Mutating a nanobody against a Pseudonocardiaceae MarR family regulator

The target is a MarR family transcriptional regulator from Pseudonocardiaceae, possibly a single domain of it.

Target sequence: MNGNEKTGSPAAHPVVNHRMRAMLRAVGAGRGRVSCSSEPDLFIDGLSCGDQFAAHALAHQGLVRAARPGRPGELVPAVLTPAGQALVNPEQRSVA

Starting nanobody, numbered sequentially along the chain: EVQLVESGGGLVQAGGSLRLSCVASGIISSNSNMAWYRQPPGNERDWVATIGPDLTDVADSVKGRFTVSRDNAKNTLYLQMNSLEPEDTATYYCWDLDRRIWGQGTLVTVSS

Backbone model:
């Protein structure tokens, strides 16, 4: 049972595991870059992430975007969308 | 729905300055990633600057002359353009990176 993996508008409630949340936190800290392609790979601190399925899921769910265009295969800075930021912030502040 | 409306373009002599504005018709958060692009006559659209909570970056060709900023209380993105040169002539577009929405563009013409 793969649960309610909703895809749609970026305002939906994305489903991310602990590893994906760590990737988001790294991107939010300015440590992420993505390749310019239809299937962007994520690089953290210049190293390719070992779990690119998770990285592609972050982009597919509208949580991570390339900051600017580049040539095919070029690494450009990655940024968090507002939806991605919300996932990092609530996890970090576990208080109401 | 969100719409982006640019303003502030016009005719200016080389060496002059302009400030472009982009007002969002709708709520954008301080976490939004916004950008400026420009399209010179007969050419493709070029990236100029991006501003977001994690990053502010400006294309090398305009670094030191252009500054991107925003006023979140007014849902407005700015591009301050100083020391304008004829090659800066283009239609300037606001881009919401997160929603993938373009503004209508505002024309800047720099005459020698």
């Amino acid at each position: 049972m793969n649960g309610n993996e909703k895809t749609g508008s970026p305002a939906a409630h994305p489903v991310v595991n602990h590893r994906m949340r760590a990737m988001l936190r790294a991107v939010g800290a300015g440590r992420g870059r993505v390749s310019c392609s239809s299937e962007p790979d994520l690089f953290i601190d210049g190293l390719s992430c070992g779990d690119q399925f998770a990285a592609h899921a972050l982009a597919h769910q509208g949580l991570v975007r390339a900051a600017r265009p580049g040539r095919p295969g070029e690494l450009v800075p990655a940024v968090l969308t507002p939806a991605g930021q919300a996932l990092v912030n609530p996890e970090q502040r576990s208080v109401a | 729905e969100v719409q982006l409306v640019e303003s502030g373009g016009g005719l200016v002599q080389a060496g002059g300055s302009l400030r472009l504005s982009c007002v969002a018709s709708g709520i954008i958060s301080s976490n939004s990633n916004m950008a400026w692009y420009r399209q010179p006559p007969g050419n493709e659209r070029d990236w100029v600057a991006t501003i977001g909570p994690d990053l502010t970056d400006v294309a090398d060709s305009v670094k030191g002359r252009f500054t991107v900023s925003r006023d979140n209380a007014k849902n407005t993105l700015y591009l301050q353009m100083n020391s304008l040169e004829p090659e800066d002539t283009a239609t300037y577009y606001c881009w919401d990176l997160d929603r993938r929405i373009w503004g209508q563009g505002t024309l800047v013409t720099v005459s020698s």

Every structure and every effect on binding described here is a computed estimate, and none has been measured.

Round 1 makes the mutation Asn31Gln in the nanobody's CDR1, where asparagine rests against Pro82 and Gln85 on a target helix. The change is predicted to weaken binding. The variant cannot be placed reliably on the target, so it is unclear why one extra methylene should matter. The starting design remains the current lead.

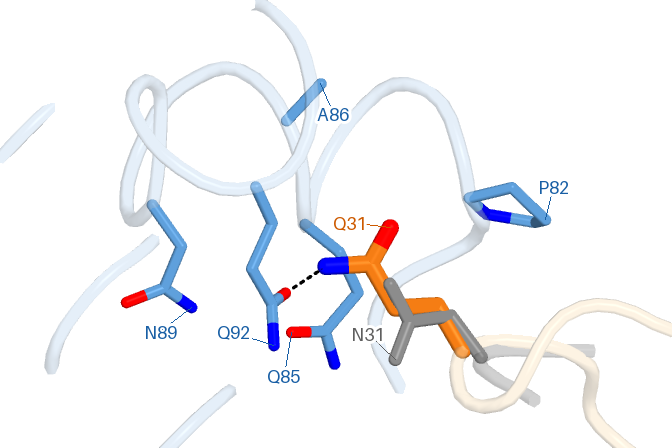
Asn31Gln near target Pro82, Gln85, Asn89 and Gln92, with the old side chain gray, the new one orange and the target's residues blue. Only one of the repeated predictions is pictured each time, with dashes for its possible hydrogen bonds; the text follows the consensus of the predictions, so the two can differ.

Round 2 tries Asn31Tyr, replacing the same contacts with Pro82 and Gln85. This is predicted to be neutral, and the lead stands. Tyrosine keeps target Gln85 and reaches Gln92 but gives up Pro82, while the backbone of nanobody Leu97 gains a hydrogen bond to target Arg65. The gains and the loss may roughly cancel.

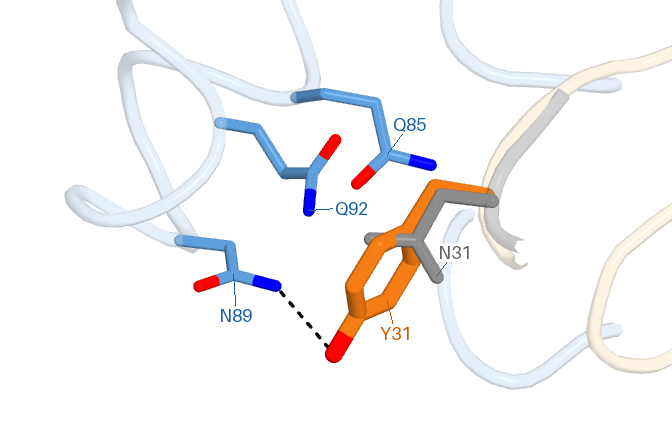
Asn31Tyr with target Gln85, Asn89 and Gln92, the old binder overlaid on the new pose.

Round 3 is Asn33Trp, also in CDR1. This asparagine lies against Val79 on a target strand and hydrogen-bonds to the backbone of neighboring Leu80. Predicted affinity falls sharply. No trustworthy pose emerges, but a bulky indole probably cannot fit where the small amide does or reproduce its bond.

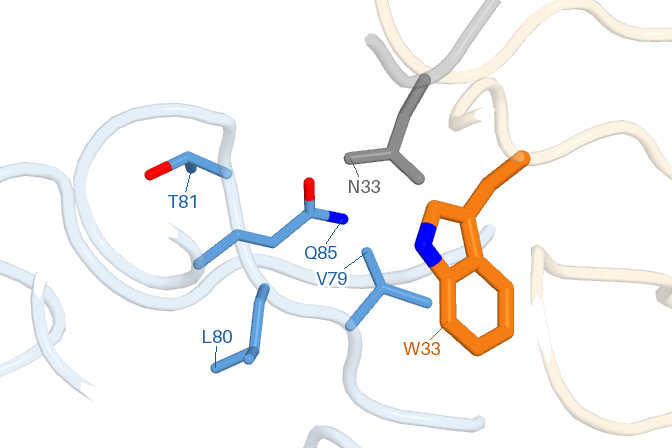
Asn33Trp beside target Val79, Leu80, Thr81 and Gln85.

Round 4 moves to CDR3 with Leu97Glu, changing a leucine that touches the target's loop residue Ala67. The mutation is predicted to be strongly deleterious, and the variant's placement is uncertain. A carboxylate against an alanine methyl group would probably shed water without gaining a polar partner.

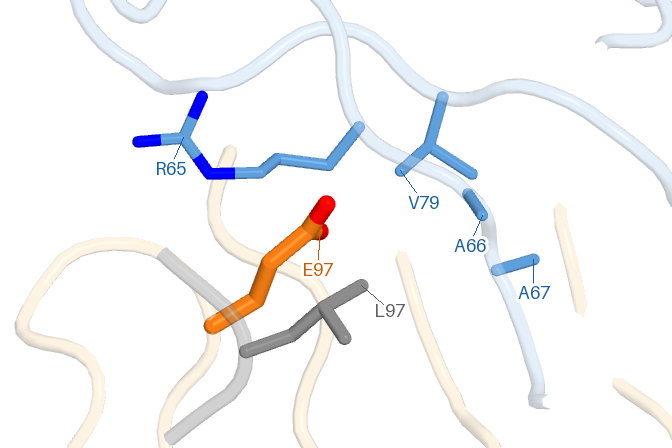
Leu97Glu with target Arg65, Ala66, Ala67 and Val79, the variant overlaid on the earlier design's pose.

Round 5 tests Arg100Lys in CDR3, where the arginine sits close to another positive charge, Arg65 on a target strand. Predicted binding is weaker. There is no dependable model of the new contacts. Lysine would retain the repulsion, though that does not explain why it fares worse than arginine.

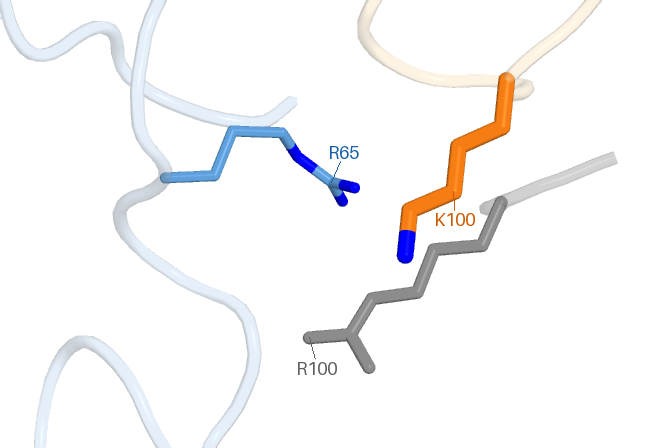
Arg100Lys near target Arg65.

Round 6 makes Asp54Asn in CDR2, where aspartate lies against Gly28 on a target helix. The mutation is predicted to improve binding and is carried into the current lead. Asparagine hydrogen-bonds to the Gly28 backbone and also touches target Ala29. Elsewhere, the backbone of nanobody Leu97 bonds to target Arg65, and nanobody Leu55 loses contact with target Val79. An amide can donate a hydrogen bond to a backbone carbonyl, which a charged aspartate cannot, and this plausibly accounts for the gain.

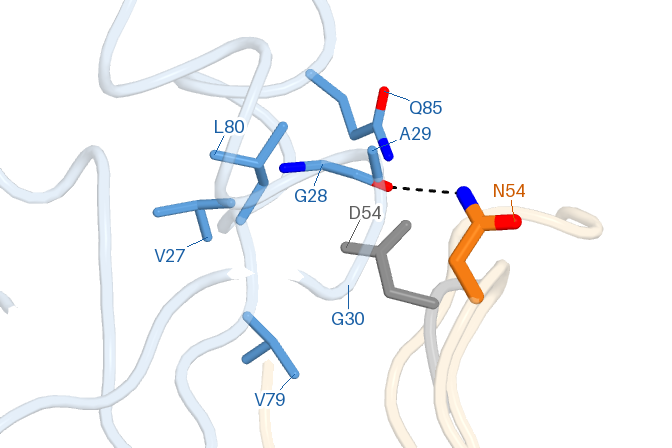
Asp54Asn among target Val27, Gly28, Ala29, Gly30 and Val79.

Round 7 is Leu97Thr. In the current lead, this leucine contacts target Ala67 and bonds through its backbone to Arg65. Predicted affinity drops steeply, and the variant has no reliable pose. Threonine has the same backbone groups, so the side chain is the likely issue. Together with the glutamate result, this suggests that the site needs leucine's nonpolar bulk.

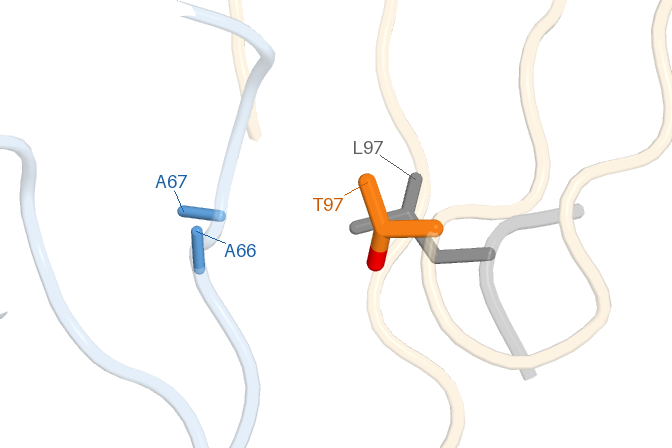
Leu97Thr beside target Ala66 and Ala67.

Round 8 introduces Asp98Ile at a CDR3 aspartate that touches target Pro82. This is predicted to impair binding severely. With the pose unresolved, the cause is uncertain, but a hydrophobic side chain is evidently not enough to suit this spot beside a proline ring.

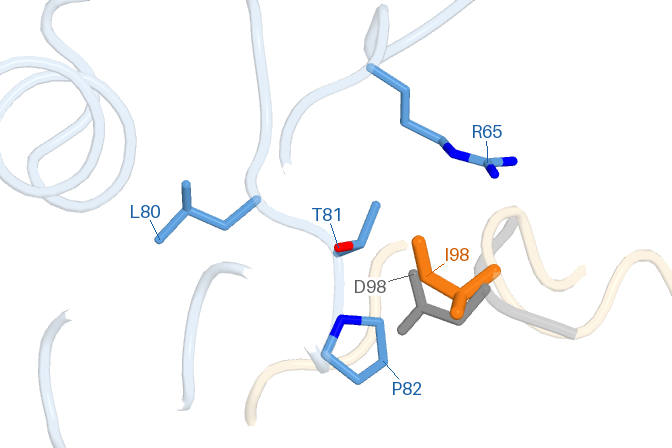
Asp98Ile with target Arg65, Leu80, Thr81 and Pro82.

Round 9 tries Arg100Glu at the arginine facing target Arg65. Predicted affinity rises, and the mutation joins Asp54Asn in the current lead. Glutamate forms a salt bridge with Arg65, turning a repulsion into an attraction. Since lysine does not help here, the sign of the charge is probably what matters most.

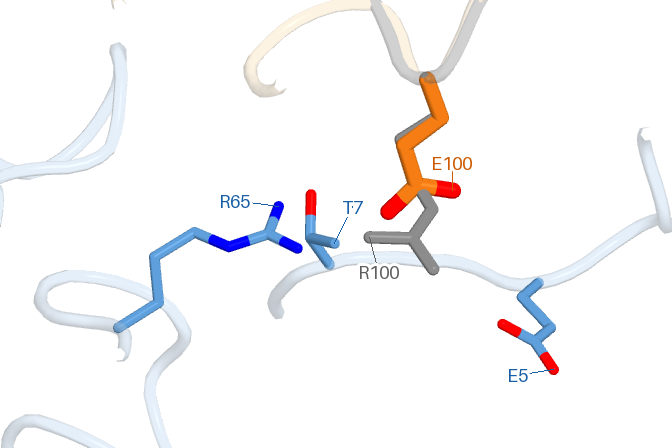
Arg100Glu with target Arg65, Glu5 and Thr7, the old binder overlaid on the new pose.

Round 10 makes Asp98Thr, again changing the residue against target Pro82. Predicted binding is much weaker, and no convincing pose is found. Threonine and isoleucine differ in polarity, but both are uncharged and branch at the beta carbon. Either the loss of charge near target Arg65 or a distorted CDR3 loop could explain both results.

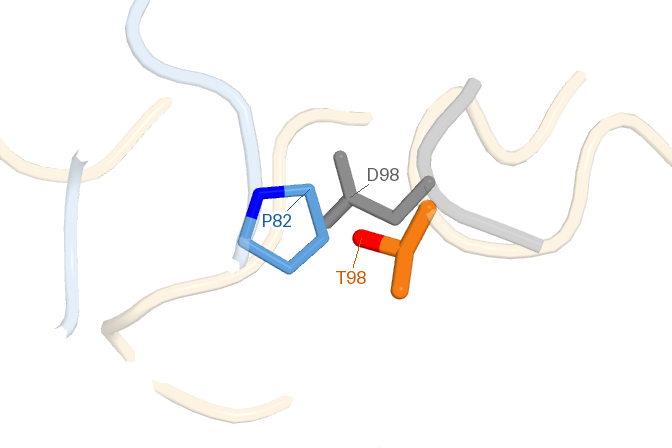
Asp98Thr beside target Pro82.

Round 11 tests Pro53Tyr in CDR2, where proline only grazes target Gln85. The mutation is predicted to be deleterious. Tyrosine does touch target Gly28, Leu80, Gln85 and Gln92, hydrogen-bonding to the last. Nanobody Leu55 also regains target Val79, and nanobody Asp98 forms a salt bridge with Arg65. However, nanobody Asn54 and Leu55 lose target Ala29 and Pro77, respectively, and nanobody Asp57 loses its salt bridge with target Arg68. The ring seems to make its new contacts by shifting CDR2 away from more valuable ones.

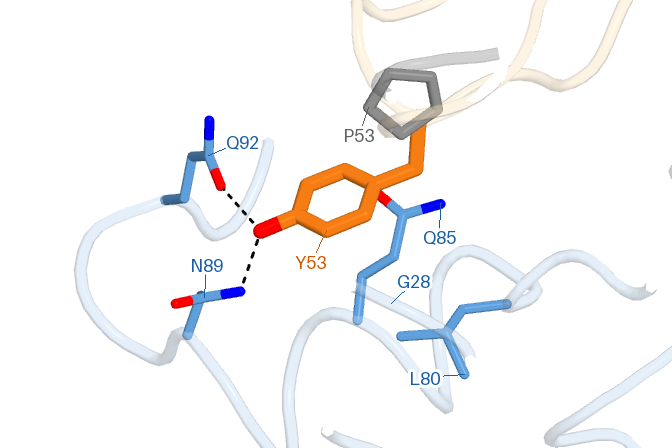
Pro53Tyr among target Gly28, Leu80, Gln85, Asn89 and Gln92.

Round 12 is Thr50Phe in CDR2. The threonine touches target Ala67 and hydrogen-bonds to its backbone. The swap is predicted to weaken binding. Phenylalanine lies against target Ala67 and Val79, and nanobody Leu97 gains packing on Arg65, but the ring cannot form threonine's hydrogen bond. Nanobody Trp47 and Asp57 also lose their contacts with target Pro69 and Pro77, respectively. The missing bond and the displaced neighbors probably outweigh the added nonpolar surface.

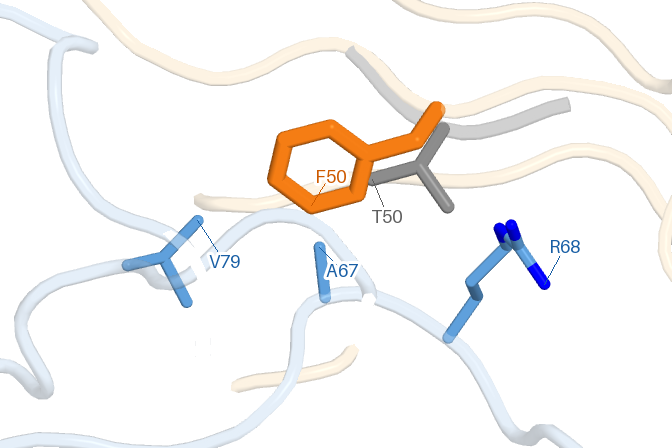
Thr50Phe with target Ala67, Arg68 and Val79.

Round 13 makes Asn33Arg, replacing the amide that touches target Val79 and bonds to the Leu80 backbone. Predicted affinity falls a long way, and the variant cannot be positioned with confidence. Arginine can donate hydrogen bonds but, like tryptophan, is much larger than asparagine. Both results suggest a close fit that calls for a short polar group.

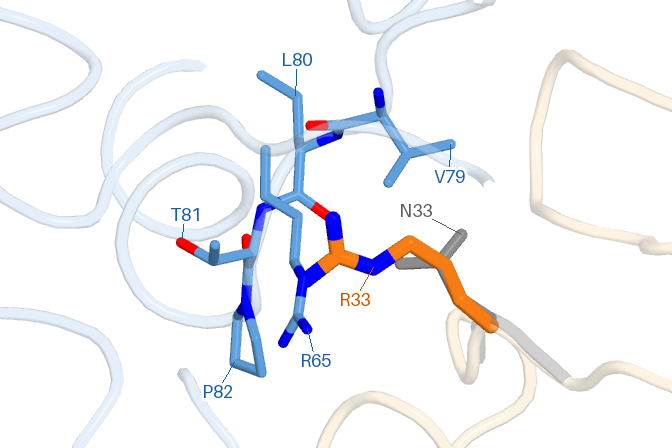
Asn33Arg with target Arg65, Val79, Leu80 and Pro82, the variant overlaid on the earlier design's pose.

Round 14 tries Leu55Phe in CDR2, where leucine rests on Pro77 in a target strand. The change is predicted to be highly deleterious. Phenylalanine contacts target Ala67 and Val79 instead of Pro77, and nanobody Thr50 loses its packing against Ala67. The ring may intrude on space that threonine uses, although these contact changes only partly explain so large a penalty.

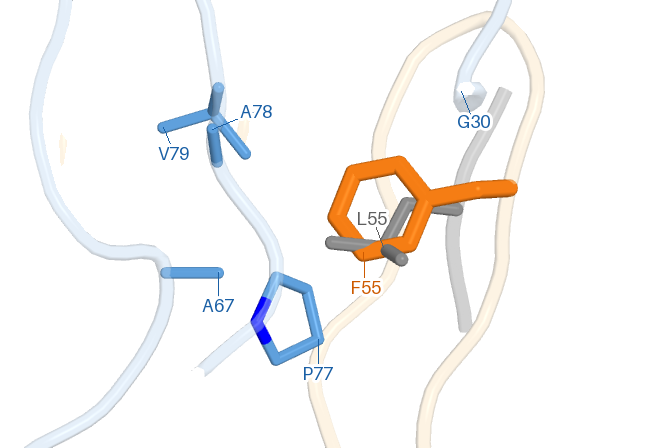
Leu55Phe among target Gly30, Ala67, Pro77, Ala78 and Val79.

Round 15 applies Asn31Tyr to the lead carrying Asp54Asn + Arg100Glu, in which Asn31 touches only target Gln85. This time it is predicted to be beneficial, and it enters the current lead. Tyrosine keeps Gln85 and extends to the target's loop residues Asn89 and Gln92, offering a broad face to these amide side chains. Unlike in round 2, there is no Pro82 contact to surrender and Asn89 is within reach, which may be why the same mutation now helps.

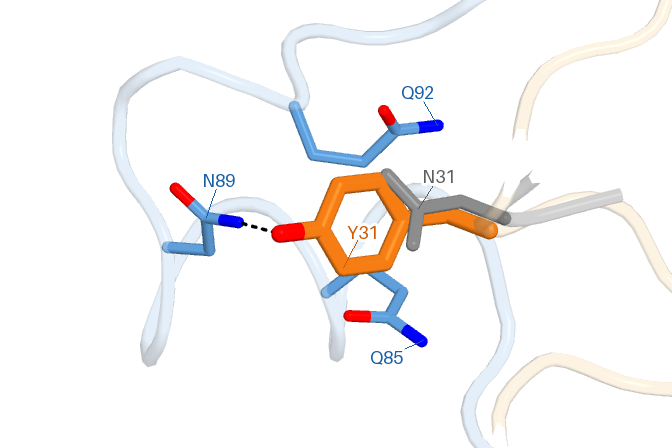
Asn31Tyr with target Gln85, Asn89 and Gln92.

Round 16 is Tyr31Ser, replacing the ring that spans target Gln85, Asn89 and Gln92. It is predicted to impair binding, so tyrosine stays. Serine touches only Gln85, suggesting that a hydroxyl is not enough without the ring's reach and surface.

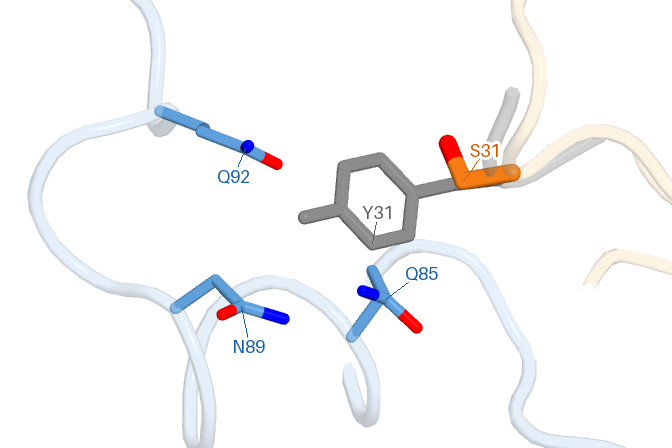
Tyr31Ser with target Gln85, Asn89 and Gln92.

Round 17 tests Pro53His at the proline that just brushes target Gln85. Predicted binding is essentially unchanged, and the lead keeps its proline. Histidine makes only a glancing contact with target Gly28. Being smaller than tyrosine, it may fit without disturbing CDR2, but it adds little.

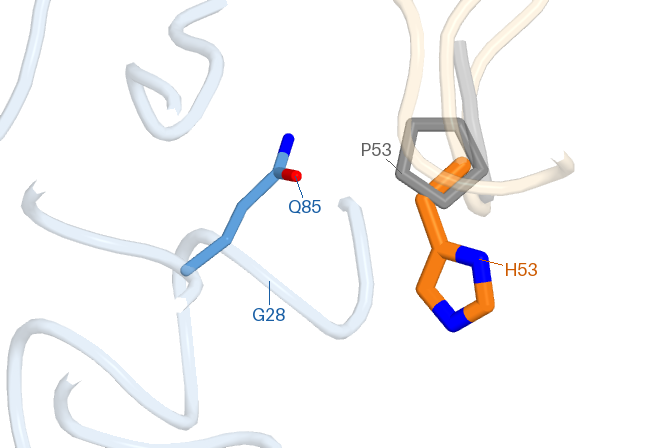
Pro53His near target Gly28 and Gln85.

The best design overall carries Asn31Tyr + Asp54Asn + Arg100Glu. Its predicted binding is much stronger than that of the starting nanobody, though the modelled interface is only moderately confident.

Final sequence: EVQLVESGGGLVQAGGSLRLSCVASGIISSYSNMAWYRQPPGNERDWVATIGPNLTDVADSVKGRFTVSRDNAKNTLYLQMNSLEPEDTATYYCWDLDREIWGQGTLVTVSS

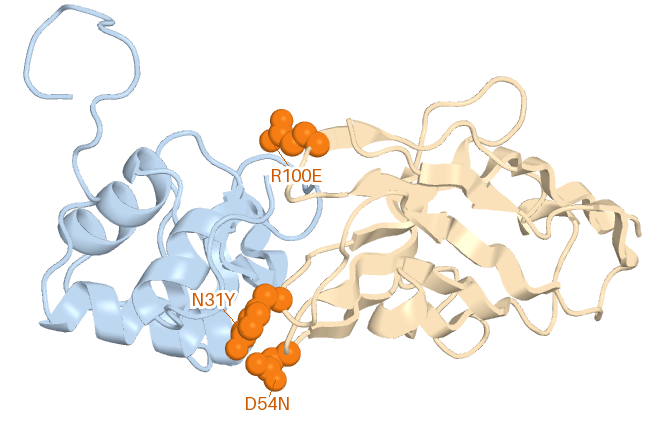
The whole final complex, with the target pale blue, the binder pale orange and the side chains that differ from the start as orange spheres.

Against this target, the predictions favor an acidic residue at nanobody position 100 to pair with target Arg65, and a neutral amide at 54 to bond to the target's Gly28 backbone. They also favor tyrosine at 31 across target Gln85, Asn89 and Gln92, a benefit seen only with the other two mutations present.

The predictions further favor keeping the short polar nanobody residues Asn33 and Thr50, which bond to the target backbone at Leu80 and Ala67. Nanobody Leu55 and Leu97 supply aliphatic contacts with target Pro77 and Ala67, and nanobody Asp98 is preferred beside target Pro82. The nanobody's framework residues Tyr37 and Trp47 cover target Pro69, with Trp47 also touching Arg68, and nanobody Asp57 forms a salt bridge with Arg68. These three are never mutated, so their importance is inferred from contacts alone.

The changes to avoid, by these predictions, are bulky side chains at nanobody positions 33, 50 and 55, tyrosine at 53, glutamine or serine at 31, polar replacements at 97, uncharged beta-branched residues at 98, and a positive charge facing target Arg65.